# Reading a nanobody interface on a Burkholderia protein

The target is a metal ABC transporter ATPase from Burkholderia, possibly just one domain of it.

Target sequence: MGIWMQIAYFGFAGSTQLEAEASIHLMSLEQFSTHLAGCHLAIEAMDASTRQPRYDVRLDLIMRNGEFRPVPHMTGADPMDALERAFDLAERQLATTAGTGTHENRR

The binder is a nanobody. Starting sequence: QVQLQESGGGLVQAGGSLRLSCAASGTISSIAVSGWYRQAPGKEREFVATIFSGGNTNYADSVKGRFTISRDNAKNTVYLQMNSLKPEDTAVYYCAVRLWERASDYNDDPYWGQGTQVTVSS

Here is the predicted structure of the unmutated complex.
């Protein structure tokens, strides 16, 4: 059972390279597929009127139980780097949830 | 900015069927995910089903095989077909949607409907 992703671009047209990179990073989340249903990835070019726009990456995790878990936004001049940092944080957040949820006594 | 109107709830005998509708209106740029949730008296709200803009669906284990979520994009309406209903399905059913958001938008709250009562008698 795979993890689903949708990507939206704001302020620029995106690229095949960004799509491919996002797909590669999504694969690192497949280990959480029993809890993670999919994600929404929004990439926005900020200050598009400047010669060196910055990018903001928003990654929303959608859990199989219907919960939405936004990842803190990642920004930078290189959208590939911001994308990588967003997925790295998502992986850490998901790993923390998986480690805390199942064997805690009620105390 | 977005209004959700649920309909189709009611009283039905166990084993019966109901179809819930959730019509979205207002300023709708695009709906990224729509979902159904339910809350029985004295219990926490629980997830029932979601449908993503790309068509993928996800269901709570308690309803798999009995409930089907679908949508009509032309009407901005999402449906929940509920078959083989059980008394345990008795609850207020809520529709929720999340729009595609710009990365610069830090609000992550979904829009919620008012709810529609479903009562399944034994």

The site spans target strands carrying W4, Q6, H40, E44, R58 and F68, plus loops around R64 and H73. Numbering is sequential along each chain, rather than following an antibody scheme. All structures and outcomes here are computed, so real binding may differ.

Mutations are always in the binder. Each mutant is built on and compared with the current lead, initially the starting design.

## CDR2 and CDR3 across the target's strands

Which direction does predicted binding move with W100H/Y106H/N107D? Binder W100 rests on target Q6, I7, A8 and H40. Y106 grazes target R58 and H73, and N107 has no lasting contact.

Result: Downward, with no reliable pose. The smaller, more polar histidine may cover tryptophan's patch poorly, though no mutation is isolated.

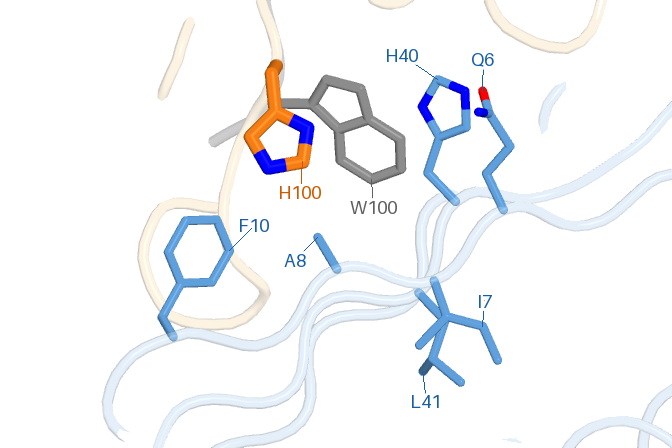
W100H overlaid on the earlier pose near target Q6, A8 and H40, with the old side chain gray, the new one orange and target residues blue. In every panel, a dashed line is a polar contact in that particular model; only those that persist from model to model count as bonds in the text.

Is F52Y/R98L/S104K/Y106Q predicted to bind tighter, looser or the same? Binder F52 lies against target W4 and I62, and R98 against F68. S104 and Y106 only brush the target.

Result: Looser. The model finds no convincing placement. Tyrosine's hydroxyl may suit that nonpolar patch poorly.

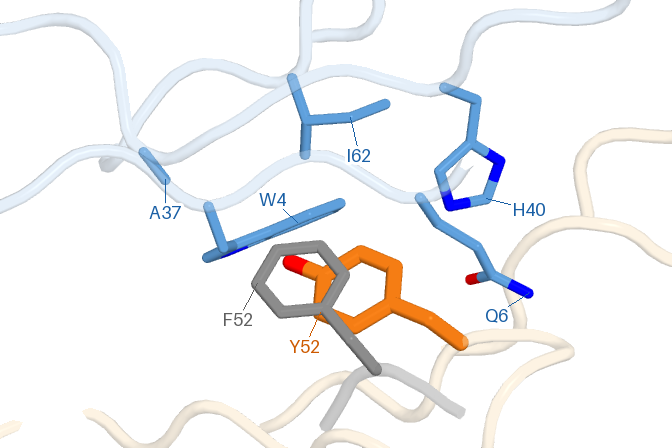
F52Y near target W4, H40 and I62.

Is predicted binding lower or higher after G54R/A103T/Y106H? Binder G54 skims target W4 and Q6, and Y106 skims R58 and H73. A103 touches target D56 and hydrogen-bonds through its backbone to E44.

Result: Much lower, and the pose is uncertain. Larger side chains at 54 or 103 could cause crowding.

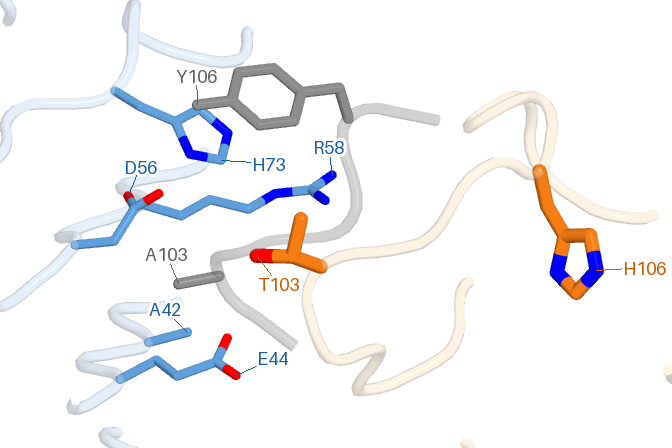
A103T/Y106H overlaid on the earlier pose near target E44, D56 and H73.

Is S53L/G54W/N58E/R98N a good or bad idea for predicted binding? Binder S53 hydrogen-bonds to target Q6, and N58 to the R64 backbone. G54 grazes target W4 and Q6, while R98 meets F68.

Result: Bad; predicted binding drops, and no dependable pose emerges. Leucine cannot make serine's side-chain hydrogen bond, which may contribute.

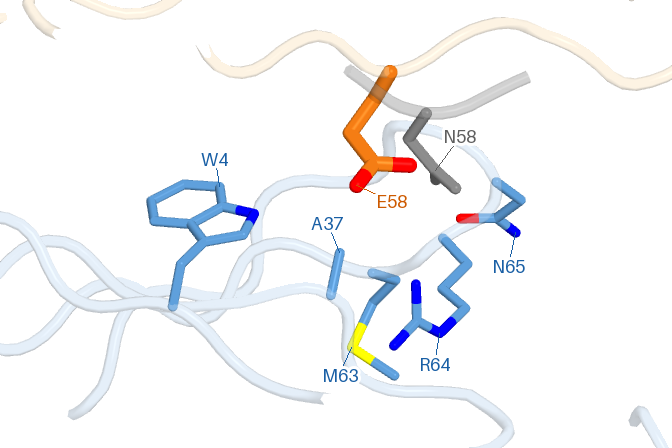
N58E near target A37, R64 and N65.

Which direction does predicted affinity move with G54Q/N58F/W100F/E101V? Binder N58 bonds to target R64, and W100 covers Q6, I7, A8 and H40. G54 and E101 make only glancing contacts.

Result: Upward, making this the current lead. The pose shifts: Q54 reaches target W4, F58 meets A37 and R64, F100 touches W4, Q6 and H40, and V101 leans on R58. Added nonpolar packing plausibly helps, but the four mutations share the credit.

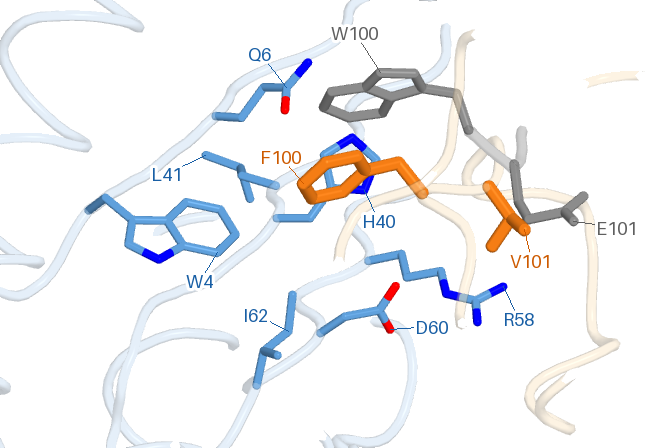
W100F/E101V near target Q6, H40 and R58.

## The target's W4 patch and charged residues

Is F52Y/N56T/F58V predicted to bind tighter, looser or the same? Binder F52 contacts target W4, A37, I62 and R64. F58 shares A37 and R64, and N56 brushes G2 and W4.

Result: Far looser, without a trustworthy pose. Adding a hydroxyl to one ring and removing the other may disrupt their shared patch.

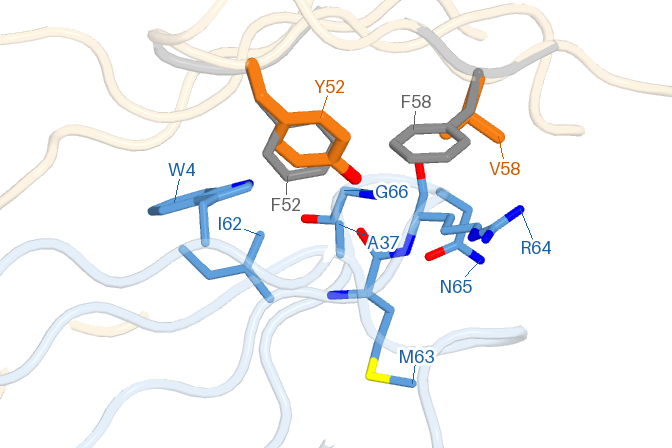
F52Y/F58V overlaid on the earlier pose near target W4, A37 and R64.

Is predicted binding lower or higher after F52M/N56I/A103L/Y106F? Binder F52 and N56 sit by target W4. A103 nestles against target A42 and D56, with backbone bonds to E44 and H73, and Y106 touches H73.

Result: Much lower. No pose is convincing. Methionine lacks a flat ring, and leucine may overfill alanine's space.

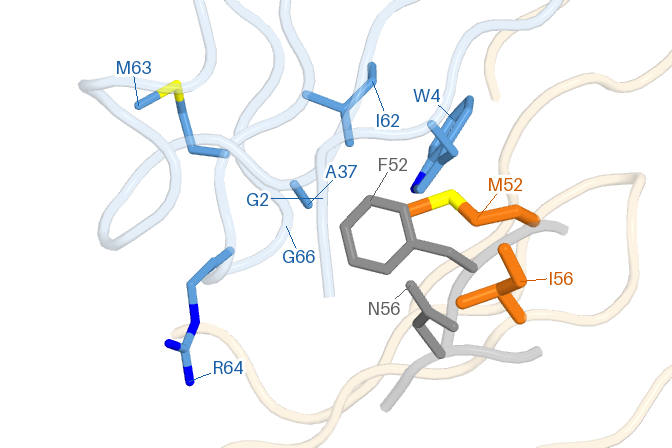
F52M/N56I near target W4, A37 and I62.

Is R98E/V101G/R102K/S104P a good or bad idea for predicted binding? Binder R98 contacts target G66 and F68, and V101 touches R58. R102 meets target F10 and forms a salt bridge with E44, which S104 also hydrogen-bonds.

Result: Bad; predicted binding drops sharply and the placement is unclear. Glycine adds flexibility and proline removes a backbone donor, so CDR3 may lose its shape.

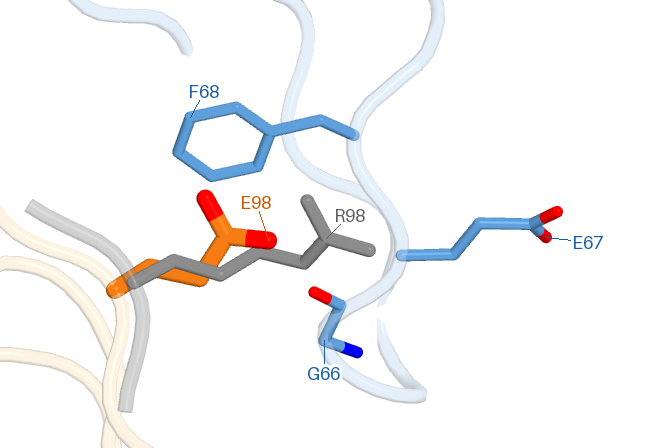
R98E overlaid on the earlier pose near target G66, E67 and F68.

Which direction does predicted affinity move with N56F/R98D/D105R/D108S? Binder N56 grazes target W4, and R98 contacts G66 and F68. D105 bonds through its backbone to target R58, while D108 pairs with R58's charge near D60.

Result: Downward. In a different pose, F56 meets target Q6 and S108 meets P72. D98 takes over the salt bridge to target R58, close to the acidic D60, while R105 approaches target R54. These like-charge pairings may be costly.

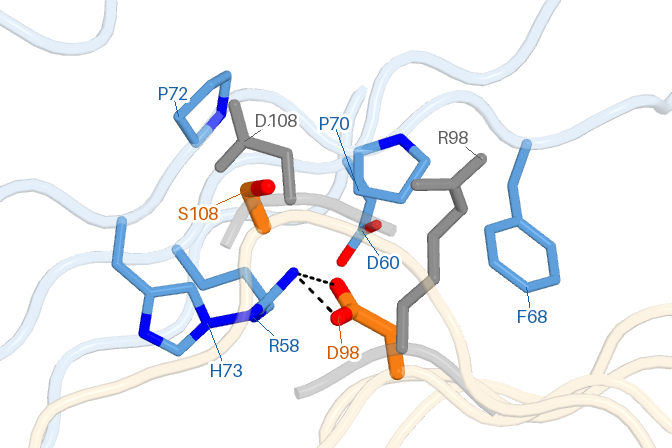
R98D/D108S near target R58, D60 and P72, with the old binder overlaid on the new pose.

## From the target's R64 turn to its H40 face

Which direction does predicted binding move with T50M? Binder T50 hydrogen-bonds to the target's R64 backbone and touches N65.

Result: Upward, and M50 joins the current lead. It lies against target I62, R64 and G66, while the binder's framework Y37 moves its hydrogen bond from target N65 to G66. The longer nonpolar side chain probably fills this space well enough to outweigh threonine's lost bond.

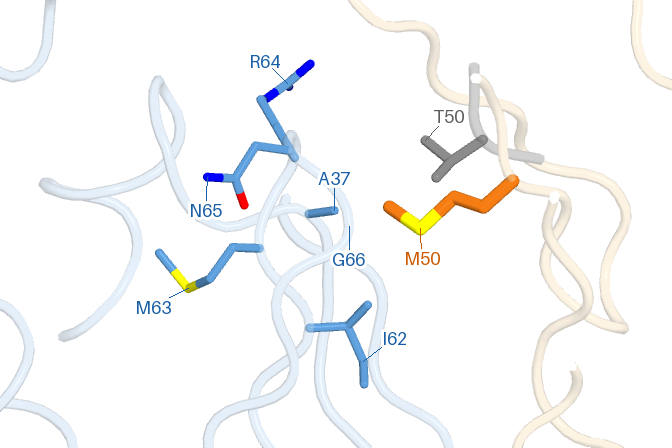
T50M near target I62, R64 and G66.

Is F100W predicted to bind tighter, looser or the same? Binder F100 covers target Q6, I7, A8, H40 and L41.

Result: Looser. W100 keeps all but L41. Elsewhere, binder A32 leaves target H40, M50 leaves R64, and F52 trades A37 for H40. The larger ring may nudge its neighbors in this setting.

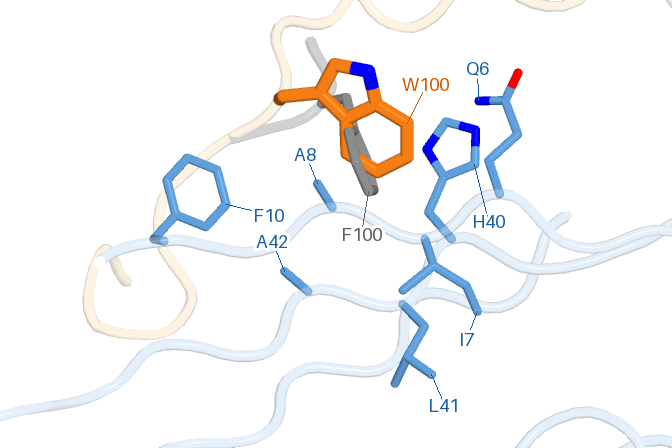
F100W near target Q6, H40 and L41.

Is predicted binding lower or higher after N56Y? Binder N56 only brushes target W4.

Result: Lower. Y56 settles against target W4, but binder A32, M50 and F52 lose the same contacts as in the previous mutant. A local gain apparently need not improve the whole interface.

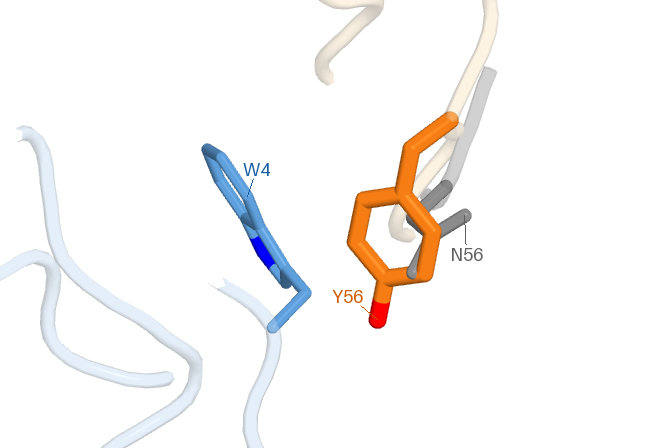
N56Y beside target W4.

Is F100W/V101R/A103T a good or bad idea for predicted binding? Binder F100 covers the target's H40 face, and V101 touches R58. A103 fits against target A42, D56 and V57, with backbone bonds to E44 and H73.

Result: Bad; predicted binding drops. W100 reaches target F10, and T103 bonds to E44 and D56 but loses H73. R101 forms a salt bridge with target D60 while crowding the positive R58, which may offset that gain.

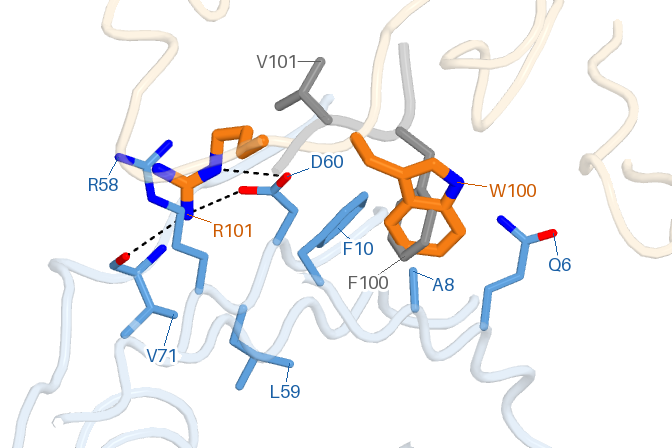
F100W/V101R near target F10, R58 and D60.

Which direction does predicted affinity move with N56Y/F100W/R102T? Binder N56 grazes target W4, and F100 covers the H40 face. R102 touches target F10 and forms a salt bridge with E44.

Result: Upward, and all three enter the current lead. Y56 meets target W4, and W100 spans Q6, A8, F10, H40 and A42. T102 still touches target F10 and E44, without the salt bridge. Binder A32 gains a backbone bond to target Q6, and V33 and M50 reach F68.

Both aromatic mutations fare worse alone, so the benefit seems to come from R102T or the combination. Threonine may leave tryptophan more room, but it is never tested alone.

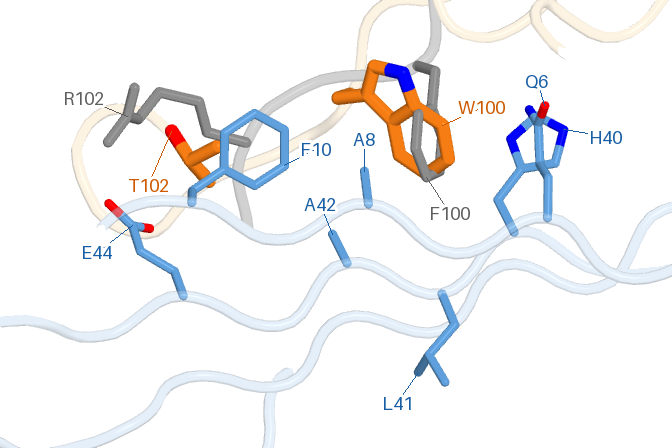
F100W/R102T near target F10, H40 and E44.

Which direction does predicted binding move with Y56W? Binder Y56 rests on target W4.

Result: Steeply downward. W56 still meets target W4, but binder S53 loses its backbone bond to Q6. The bulkier ring may displace CDR2, though the contacts hardly explain so large a fall.

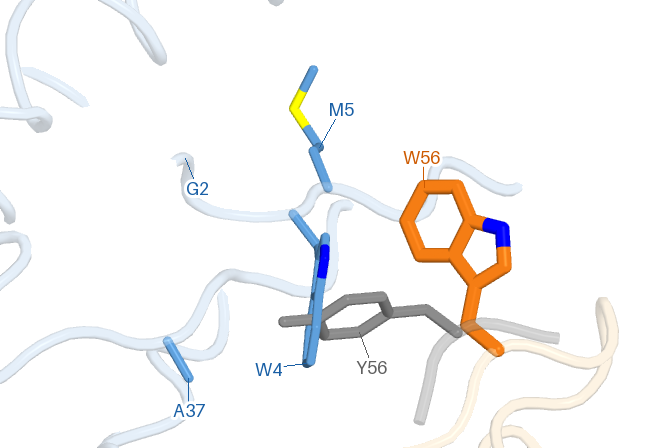
Y56W near target G2, W4 and M5.

## The target's Q6 edge and H73 loop

Is F52Y/Y56E/S104T/Y106W predicted to bind tighter, looser or the same? Binder F52 contacts target W4, Q6, H40 and I62, and Y56 also touches W4. S104 skims target E44, while Y106 hydrogen-bonds to D56 and leans on H73.

Result: Far looser, with no reliable placement. Extra polarity around target W4 and the loss of Y106's hydroxyl are both plausible causes.

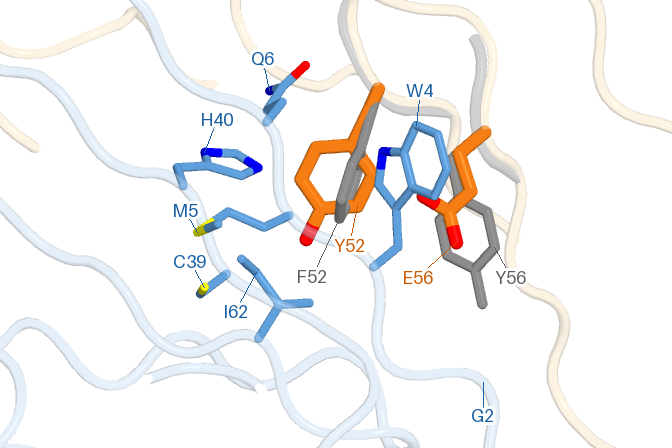
F52Y/Y56E overlaid on the earlier pose near target W4, Q6 and I62.

Is predicted binding lower or higher after A32V/S104H/Y106L? Binder A32 bonds through its backbone to target Q6, S104 grazes E44, and Y106 holds D56 and H73.

Result: Much lower. The pose shifts, V32 meets target H40, and neither H104 nor L106 keeps a stable contact. Binder S53 and Q54 lose their backbone bonds to target Q6, so both ends of the interface appear to loosen.

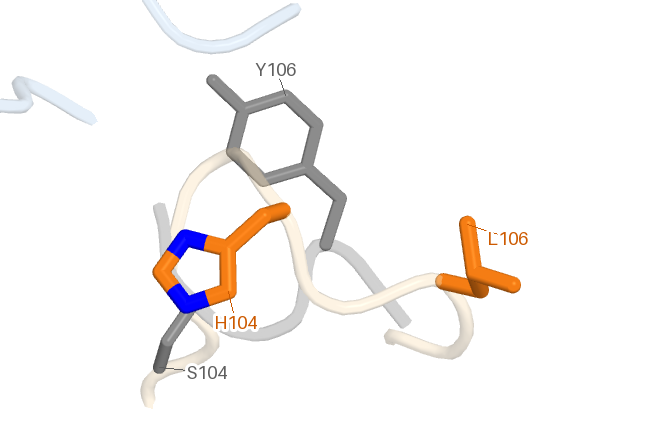
S104H/Y106L with the old binder overlaid on the new pose and no target residue close enough to draw.

Is Q54N/F58R/Y106G/D108T a good or bad idea for predicted binding? Binder Q54 bonds to target Q6 and I7, and F58 covers A37, I62 and R64. Y106 holds target D56 and H73, and D108 forms a salt bridge with R58.

Result: Bad; predicted binding falls steeply, leaving the pose unresolved. Removing two rings and a salt bridge while placing arginine near target R64 offers several possible causes.

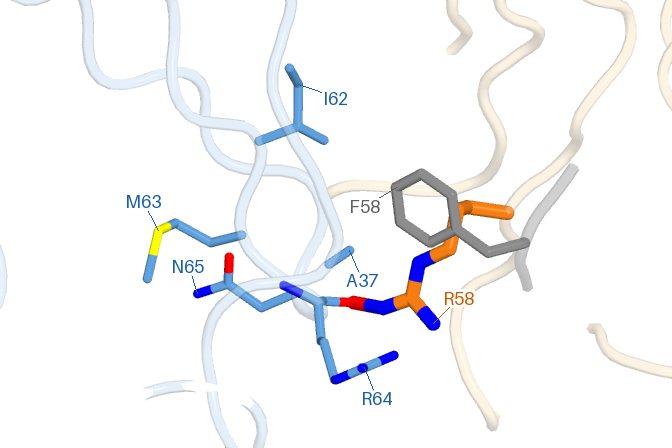
F58R near target A37, I62 and R64.

Which direction does predicted affinity move with Q54M/R98F/V101L/Y106W? Binder Q54 bonds to target Q6 and I7, R98 touches F68, V101 touches R58, and Y106 holds D56 and H73.

Result: Sharply downward. F98 and L101 keep the same partners, but M54 loses the bond to target I7, and W106 leaves D56 and H73 for R58. Nonpolar contact probably cannot replace those hydrogen bonds.

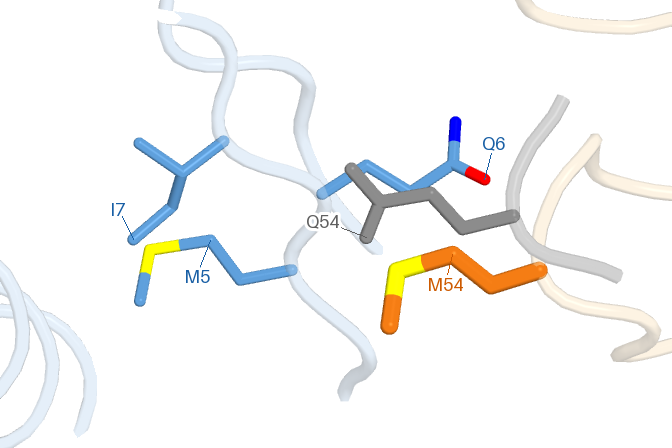
Q54M near target M5, Q6 and I7.

## The whole interface

The best design carries T50M/G54Q/N56Y/N58F/E101V/R102T, with W100 restored. It is predicted to bind far better than the start, with a confidently modelled interface.

Final sequence: QVQLQESGGGLVQAGGSLRLSCAASGTISSIAVSGWYRQAPGKEREFVAMIFSQGYTFYADSVKGRFTISRDNAKNTVYLQMNSLKPEDTAVYYCAVRLWVTASDYNDDPYWGQGTQVTVSS

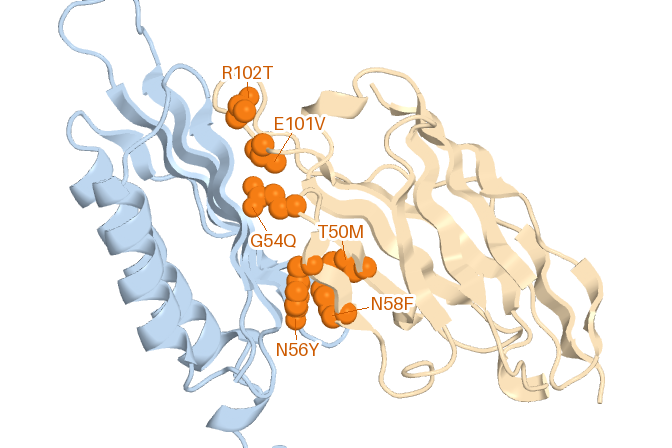
The final complex, with the target pale blue, the binder pale orange and side chains that differ from the start as orange spheres.

The predictions favor nonpolar and aromatic coverage of target W4, A37, I62 and F68, supplied by binder M50, F52, Y56 and F58. Only M50 shows a benefit on its own. Binder W100 covers the target's H40 face, and is favored in the company of Y56 and the short, neutral T102.

Polar contacts frame this packing. Binder A32, S53 and Q54 hydrogen-bond along target Q6 and I7, and Y37 bonds to G66. A small A103 reaches target E44 through its backbone, Y106 offers a hydroxyl to D56, and D108 pairs with R58, which neutral V101 also touches.

The predictions argue against tryptophan at binder position 56 and, less directly, against adding positive charge beside the target's arginines. Every mutant that replaces binder F52, R98, A103 or Y106 also fares worse, although always alongside other mutations, so keeping those four is the cautious choice.